User: The target is a SiaC family regulatory phosphoprotein domain-containing protein from Imperialibacter, possibly just one domain of it.

Target sequence: MEKVYIQATDYTPFVYFDPSTGLIELKGNSNPANSNSFYQKFIVELDEYVTHESGGLTANLSFHYFNTSSSKCIFNMLKKLHKMQEAGRCVTINWYYLEEDEEMREVGEDFSDILHMNFNFITIAA

Starting minibinder, 81 residues: GKSIEELREELKKLIKDPEILSDVAKLEFLRDADKLFKLADKILEKYKGKISEEASDTIFEFALEIFRKQKKLGLIEIPKQ

Structure prediction before any mutation:
């Protein structure tokens, strides 16, 4: 398993995964030309962690925007974390959103409802 | 956001196989969030490699908008684990 570090751009988020501490951080805007390709290395390393480790995970999700294809990738990532939780591993989801961004908060609530996962909803001042 | 009607029309443009469109249309009849997303996952897996990524994304968006509309109307069951 390798640490994943992808620097943010105007169109793609900061992506950080440290398997030694069980930490995921996704931050910024997600509008890649090909979401599956952009997230692929992160998903491969996450799958390796899920398969070969027994530790928990903390995911800090701080998106300002994500397009439909990114939304599907993020949802499928969260499904993997839900399976970890079902297996008895400790999973913490921190969903950060700008106070005035009711749509981003609503997306997090919908994902939480669909997946039966408790999220910590944390406002960020503008 | 796009309406369910707009997404249905997009799906008809992206998918020509009537069998696939028939399976996707079944999503509109479900009133249980687990069953809705389980069927969506089953459709996406069944037709993997037979539909474009754009079509796959649109099926996911369609399921999500169905969920959101039914949630606002109080019509969908959201089972607890």
């Amino acid at each position: 398993m390798e640490k994943v570090y992808i620097q943010a751009t105007d169109y793609t988020p900061f992506v950080y995964f440290d398997p030694s501490t069980g930490l995921i951080e996704l931050k910024g805007n997600s509008n890649p030309a090909n979401s599956n390709s952009f997230y692929q290395k992160f998903i491969v390393e996450l799958d390796e962690y899920v398969t070969h480790e027994s530790g928990g995970l903390t995911a800090n999700l701080s998106f300002h925007y994500f397009n439909t294809s990114s939304s599907k990738c993020i949802f499928n990532m969260l499904k993997k974390l839900h399976k970890m939780q079902e297996a008895g591993r400790c999973v913490t989801i921190n969903w950060y959103y700008l106070e005035e961004d009711e749509e981003m908060r609503e997306v997090g609530e919908d994902f939480s409802d669909i997946l039966h996962m408790n999220f910590n909803f944390i406002t960020i001042a503008a | 956001g796009k309406s369910i009607e707009e997404l249905r029309e997009e799906l008809k443009k992206l998918i020509k196989d009537p069998e696939i469109l028939s399976d996707v249309a079944k999503l509109e009849f479900l009133r249980d969030a687990d069953k809705l997303f389980k069927l969506a996952d089953k459709i996406l897996e069944k037709y993997k490699g037979k539909i474009s990524e754009e079509a796959s994304d649109t099926i996911f968006e369609f399921a999500l908008e169905i969920f959101r509309k039914q949630k606002k109307l109080g019509l969908i069951e959201i089972p607890k684990q």

Where do they meet?

Expert: The site is mostly helical. From binder helix 4, Phe60 rests against target Ser71, Lys72 and Phe75, and Phe67 against target Asp110 and Ile114. Binder Glu53 and Asp57 pair with target Lys72, while binder Arg68 and Lys71 meet the target's acidic patch around Asp110. Binder helix 3 and the tail add contacts, reaching target Lys79 and His116. All the complexes here are modeled, and the binding outcomes are predictions from them, not measurements.

User: What does the first trial, Ile4Val/Phe29Lys/Leu75Glu, do to the binder?

Expert: None of the original residues has a lasting contact with the target. The variant ranks better and becomes the best design so far. The replacements make no lasting contact either, so contacts do not explain the gain.

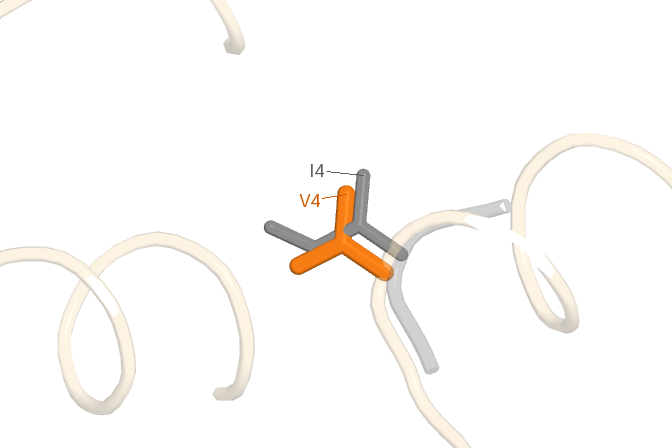
Ile4Val, with the old side chain gray and the new one orange; target residues, blue in close-ups, are too distant to appear here. The close-ups each come from a single predicted structure, whose polar contacts are dashed; the text follows the consensus of the predictions, so the two can differ.

User: Building on that, what about Glu53Asn/Phe67Asn?

Expert: Glu53 hydrogen-bonds to target Asn36 and pairs with target Lys72, while Phe67 covers target Asp110 and Ile114. Predicted affinity falls sharply, and the pair is dropped. Asn53 only grazes target Asn36, Asn67 hardly reaches target Ile114, and binder Ile78 leaves target Asp113. Losing either a charge or a broad nonpolar surface could be responsible.

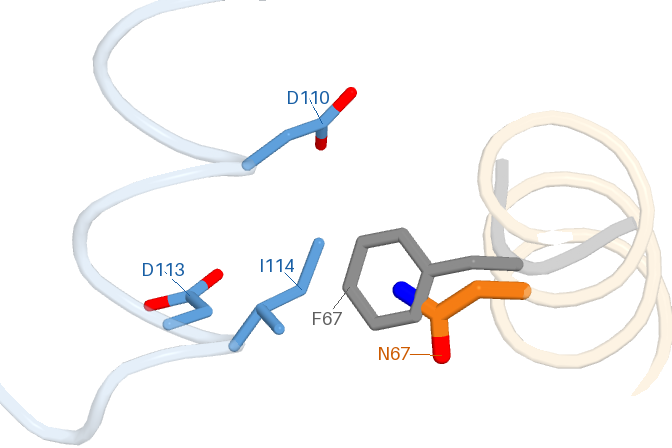
Phe67Asn beside target Asp110, Asp113 and Ile114.

User: How does Ala40Leu/Glu61Ala fare?

Expert: Ala40, in helix 3, has no regular target partner; Glu61, in helix 4, lies against target Thr68 and hydrogen-bonds to it. The pair is computed to be favorable and joins the best design so far. Leu40 stays off the target, Ala61 just brushes Thr68, and binder Ser56 gains a hydrogen bond to target Lys72. Alanine may favor the helix, or leucine may improve the binder's own packing, but neither mutation is isolated.

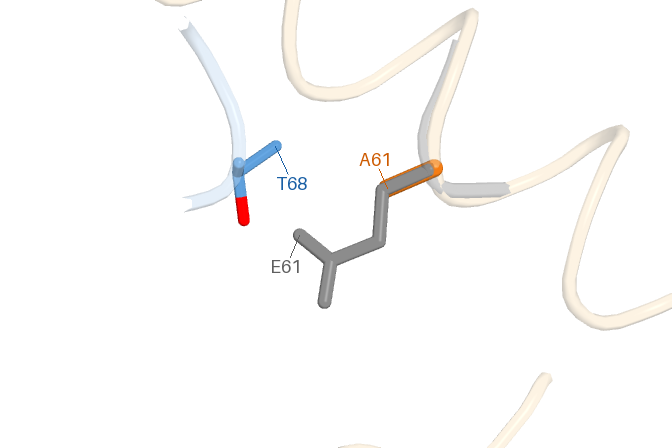
Glu61Ala beside target Thr68.

User: And Glu19Lys/Glu77Tyr?

Expert: These glutamates, in helix 2 and the tail loop, hold no steady target contact. The ranking is essentially unchanged, so neither mutation is kept. The new residues also find no partner, although binder Phe37 loses its packing against target Phe75.

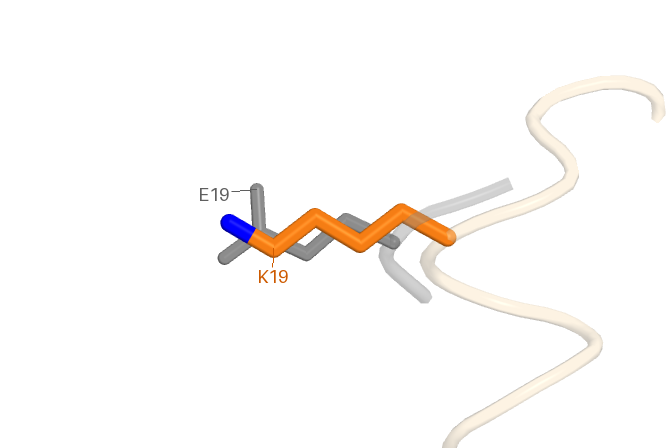
Glu19Lys, with no target residue near enough to show.

User: What happens with Glu53Lys/Phe60Arg?

Expert: Glu53 hydrogen-bonds to target Asn36, and Phe60 sits against target Ser71, Lys72 and Phe75. This variant scores far below the best design so far. It cannot be placed reliably on the target, so its contacts are unknown. Plausibly, the added positive charges repel target Lys72, and arginine replaces the ring's packing poorly.

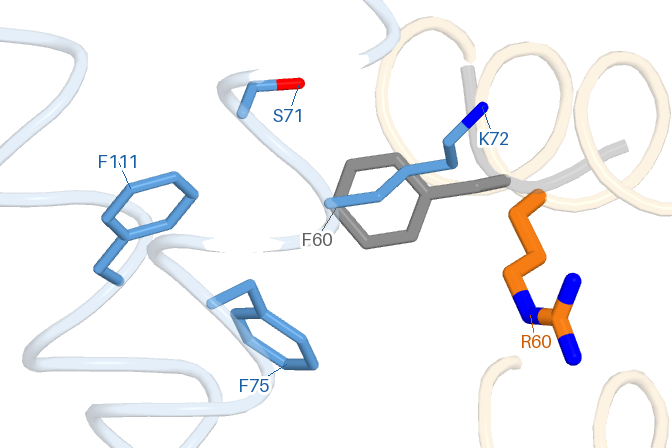
Phe60Arg with target Ser71, Lys72, Phe75 and Phe111.

User: What about Leu27Met/Lys42Glu?

Expert: Leu27 in helix 2 and Lys42 in helix 3 do not engage the target. Predicted affinity holds about level, and the pair is left behind. The replacements also stay clear, which may be why even a charge reversal is tolerated.

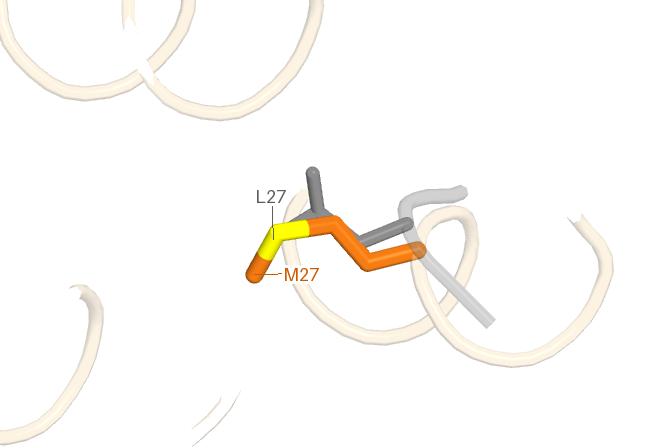
Leu27Met, with no target residue in range.

User: And Gln70Ala/Ile76Met?

Expert: Gln70 in helix 4 and Ile76 in the following loop lack stable target contacts. The result is computed to be roughly neutral and is not adopted. Neither new side chain picks up a contact.

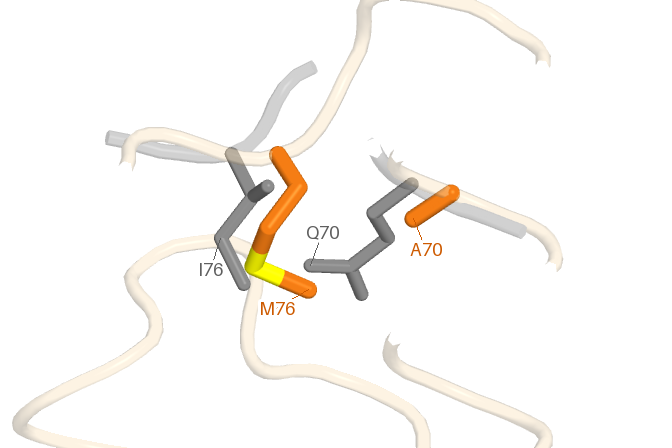
Gln70Ala/Ile76Met, with no target residue close enough to draw.

User: What if Glu19Lys/Leu27Met/Gln70Ala are combined?

Expert: All three original residues lack a consistent target partner. The combination ranks about the same, leaving the best design so far in place. No contacts appear, and regrouping these mutations reveals no hidden benefit.

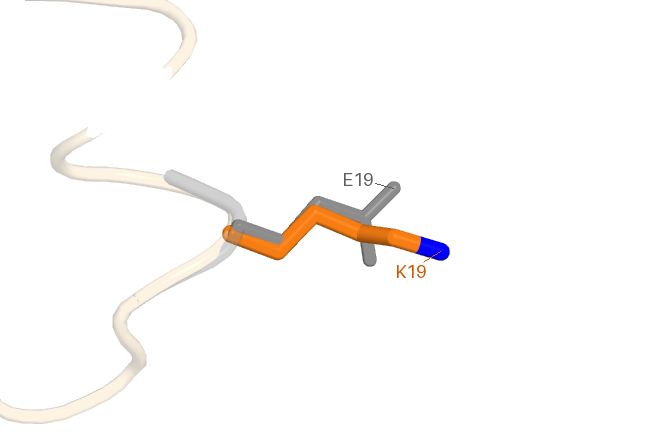
Glu19Lys, with no target residue nearby to display.

User: How does Ser56Val/Phe60Ile/Pro79Gln compare?

Expert: Ser56 hydrogen-bonds to target Lys72, Phe60 spans target Ser71, Lys72 and Phe75, and Pro79 in the tail skims target His116. The trial ranks much worse. Val56 loses the hydrogen bond, Ile60 keeps only Lys72, and Gln79 makes a backbone hydrogen bond to His116. Binder Arg68 also loses a salt bridge to target Glu103. The smaller, branched isoleucine probably covers less than the ring, though the other mutations may contribute.

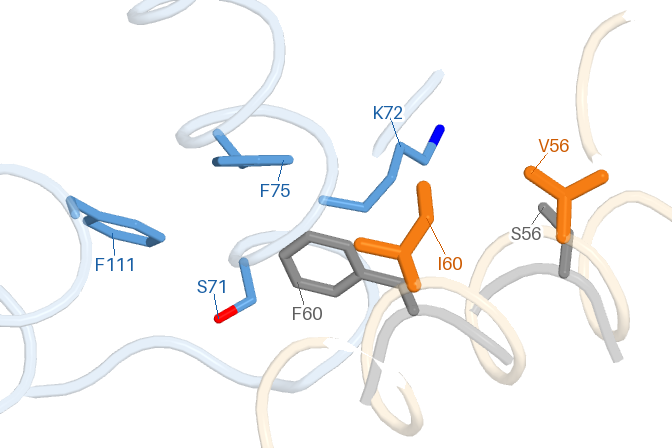
Phe60Ile/Ser56Val with target Ser71, Lys72, Phe75 and Phe111.

User: What does Phe60Met/Arg68Tyr/Lys72Asn do?

Expert: Phe60 occupies that same patch, Arg68 bridges to target Glu103 and Asp110, and the binder's own Lys72 grazes target Glu106. The set is computed to be strongly unfavorable. The binder shifts, with Met60 against target Lys72, Phe75 and Asn76, Tyr68 touching and hydrogen-bonding to target Asp110, and Asn72 unengaged.

Binder Asp57 and Leu64 gain packing around target Lys72, but Asp57 leaves target Ser69, and binder Glu53 and Ser56 lose their hydrogen bonds. The new packing apparently cannot make up for the lost ring and polar interactions.

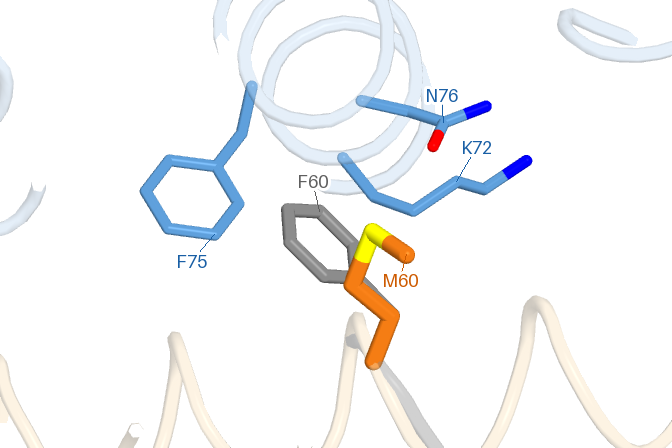
Phe60Met with target Lys72, Phe75 and Asn76, the old binder overlaid on the new pose.

User: And Asp34Gly/Asp57Gln?

Expert: Asp34 in helix 3 hydrogen-bonds to target His116; Asp57 touches target Ser69 and pairs with target Lys72. Predicted affinity falls. Gly34 has no partner, Gln57 retains only Ser69, and binder Ser56 loses its bond to target Lys72. The cost could lie in these missing polar contacts or in glycine loosening the helix.

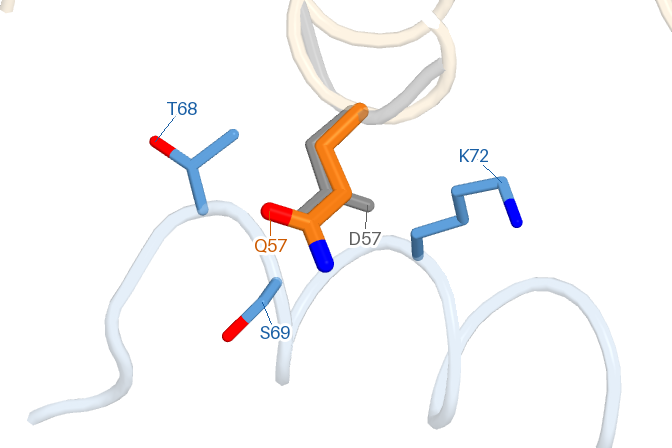
Asp57Gln beside target Thr68, Ser69 and Lys72.

User: What comes of Asp34His/Arg68Asn/Ile78Asn?

Expert: Asp34 bonds to target His116, Arg68 pairs with target Glu103 and Asp110, and Ile78 in the tail leans on target Asp113. The variant ranks far worse. His34 and Asn78 disengage, while Asn68 manages a hydrogen bond to Asp110. A short, neutral amide seems a poor substitute for arginine among these acids, though all three mutations remove contacts.

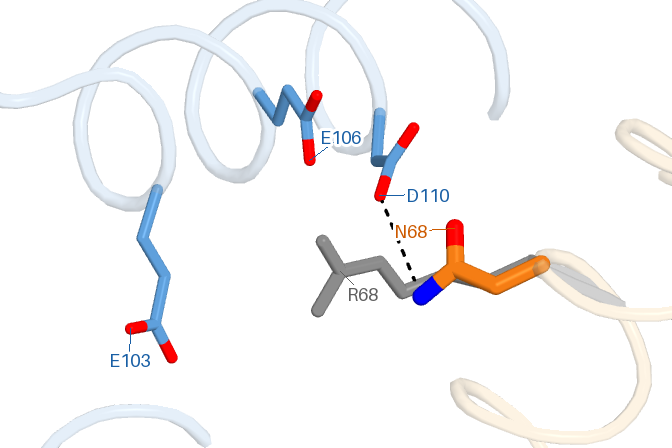
Arg68Asn with target Glu103, Glu106 and Asp110.

User: How about Asp57Tyr/Leu64Ala?

Expert: Asp57 meets target Ser69 and Lys72, and Leu64, also in helix 4, rests on target Phe111. This scores below the best design so far. Tyr57 lies across target Thr68, Ser69 and Lys72 without the salt bridge, and Ala64 no longer reaches Phe111. Binder Glu53 gains a hydrogen bond to target Asn34 as binder Ser56 loses its own. The lost leucine packing may outweigh what tyrosine adds.

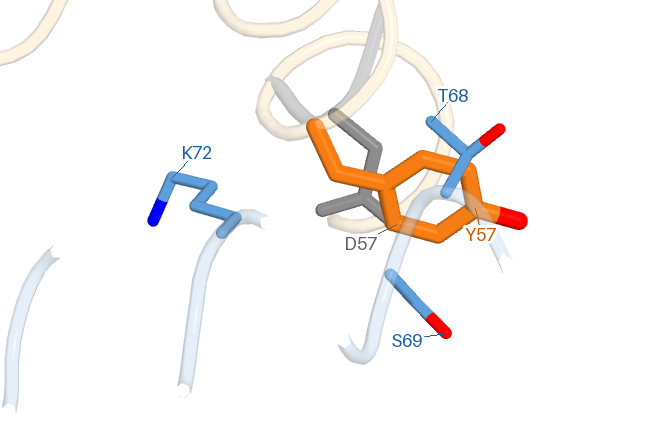
Asp57Tyr beside target Thr68, Ser69 and Lys72.

User: What is predicted for Phe37Tyr/Ser56Gly/Phe67Ile?

Expert: Phe37 in helix 3 contacts target Phe75 and Ile114, Ser56 bonds to target Lys72, and Phe67 covers target Asp110 and Ile114. Predicted affinity falls steeply. Tyr37 keeps its packing and adds contact with target Lys79, including a hydrogen bond. However, Gly56 scarcely meets Lys72, Ile67 retains only Ile114, and binder Arg68 parts from target Glu103. Losing the ring at 67 is a plausible cause, but the effects cannot be separated.

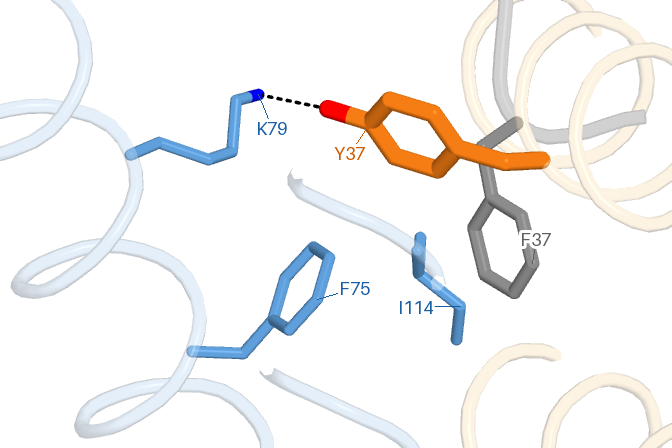
Phe37Tyr with target Phe75, Lys79 and Ile114.

User: And Ser56Glu/Asp57Ile/Lys80His?

Expert: Ser56 and Asp57 both engage target Lys72, Asp57 also touches target Ser69, and Lys80 in the tail brushes target His116. The variant scores about level with the best design so far and is not kept. Glu56 only grazes Lys72, Ile57 rests on target Thr68 and Ser69, and His80 has no partner. The original bonds to Lys72 thus look replaceable, perhaps because new packing and a nearby negative charge compensate.

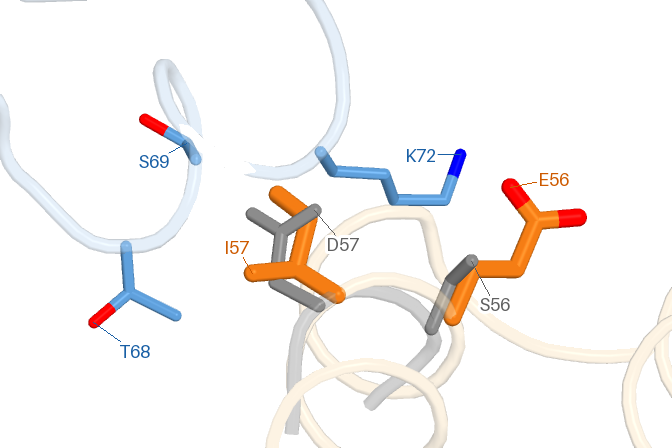
Asp57Ile/Ser56Glu beside target Thr68, Ser69 and Lys72.

User: What does Phe67Ala/Gln81Leu do?

Expert: Phe67 lies on target Asp110 and Ile114, and the terminal Gln81 on target His116. The pair is computed to be highly unfavorable. Leu81 preserves its contact, whereas Ala67 keeps only Ile114, and binder Arg68 again loses target Glu103. This suggests the missing ring is the main cost.

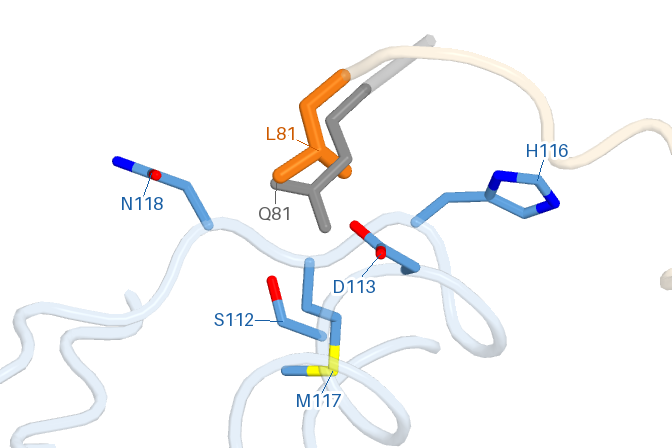
Gln81Leu with target Ser112, Asp113, His116, Met117 and Asn118.

User: Which design is best overall?

Expert: The one carrying Ile4Val/Phe29Lys/Ala40Leu/Glu61Ala/Leu75Glu, which ranks better than the start and has a confidently predicted interface.

Final sequence: GKSVEELREELKKLIKDPEILSDVAKLEKLRDADKLFKLLDKILEKYKGKISEEASDTIFAFALEIFRKQKKLGEIEIPKQ

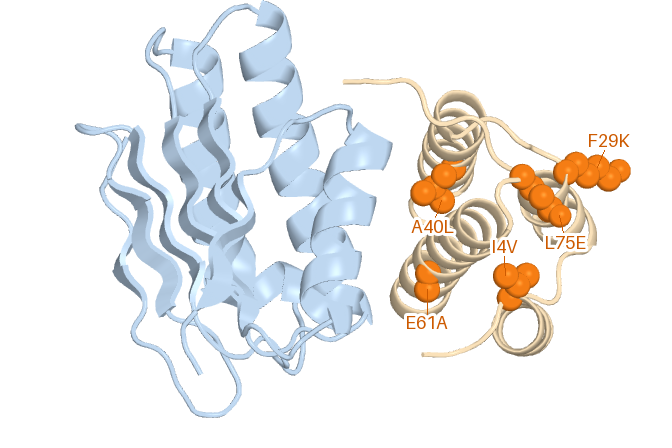
The whole final complex, with the target pale blue, the binder pale orange and side chains that differ from the start as orange spheres.

User: So what does this target want from a binder?

Expert: The predictions favor a nonpolar center, with binder Phe37, Phe60, Leu64 and Phe67 covering target Phe75, Phe111 and Ile114. Around it they favor complementary charges: binder Arg68 with target Glu103 and Asp110, binder Lys71 with target Asp110 and Asp113, and binder Asp41 with target Lys79, although Lys71 and Asp41 are never varied. Binder Asp34 and Glu53 supply hydrogen bonds to target His116 and Asn36. Binder positions 56 and 57 allow some exchange of polar bonds for packing, and alanine suffices at 61.

They argue against replacing the binder's rings at 60 and 67 with nonaromatic side chains, or removing its positive charge at 68. Every trial that does so ranks far worse, though always alongside other mutations.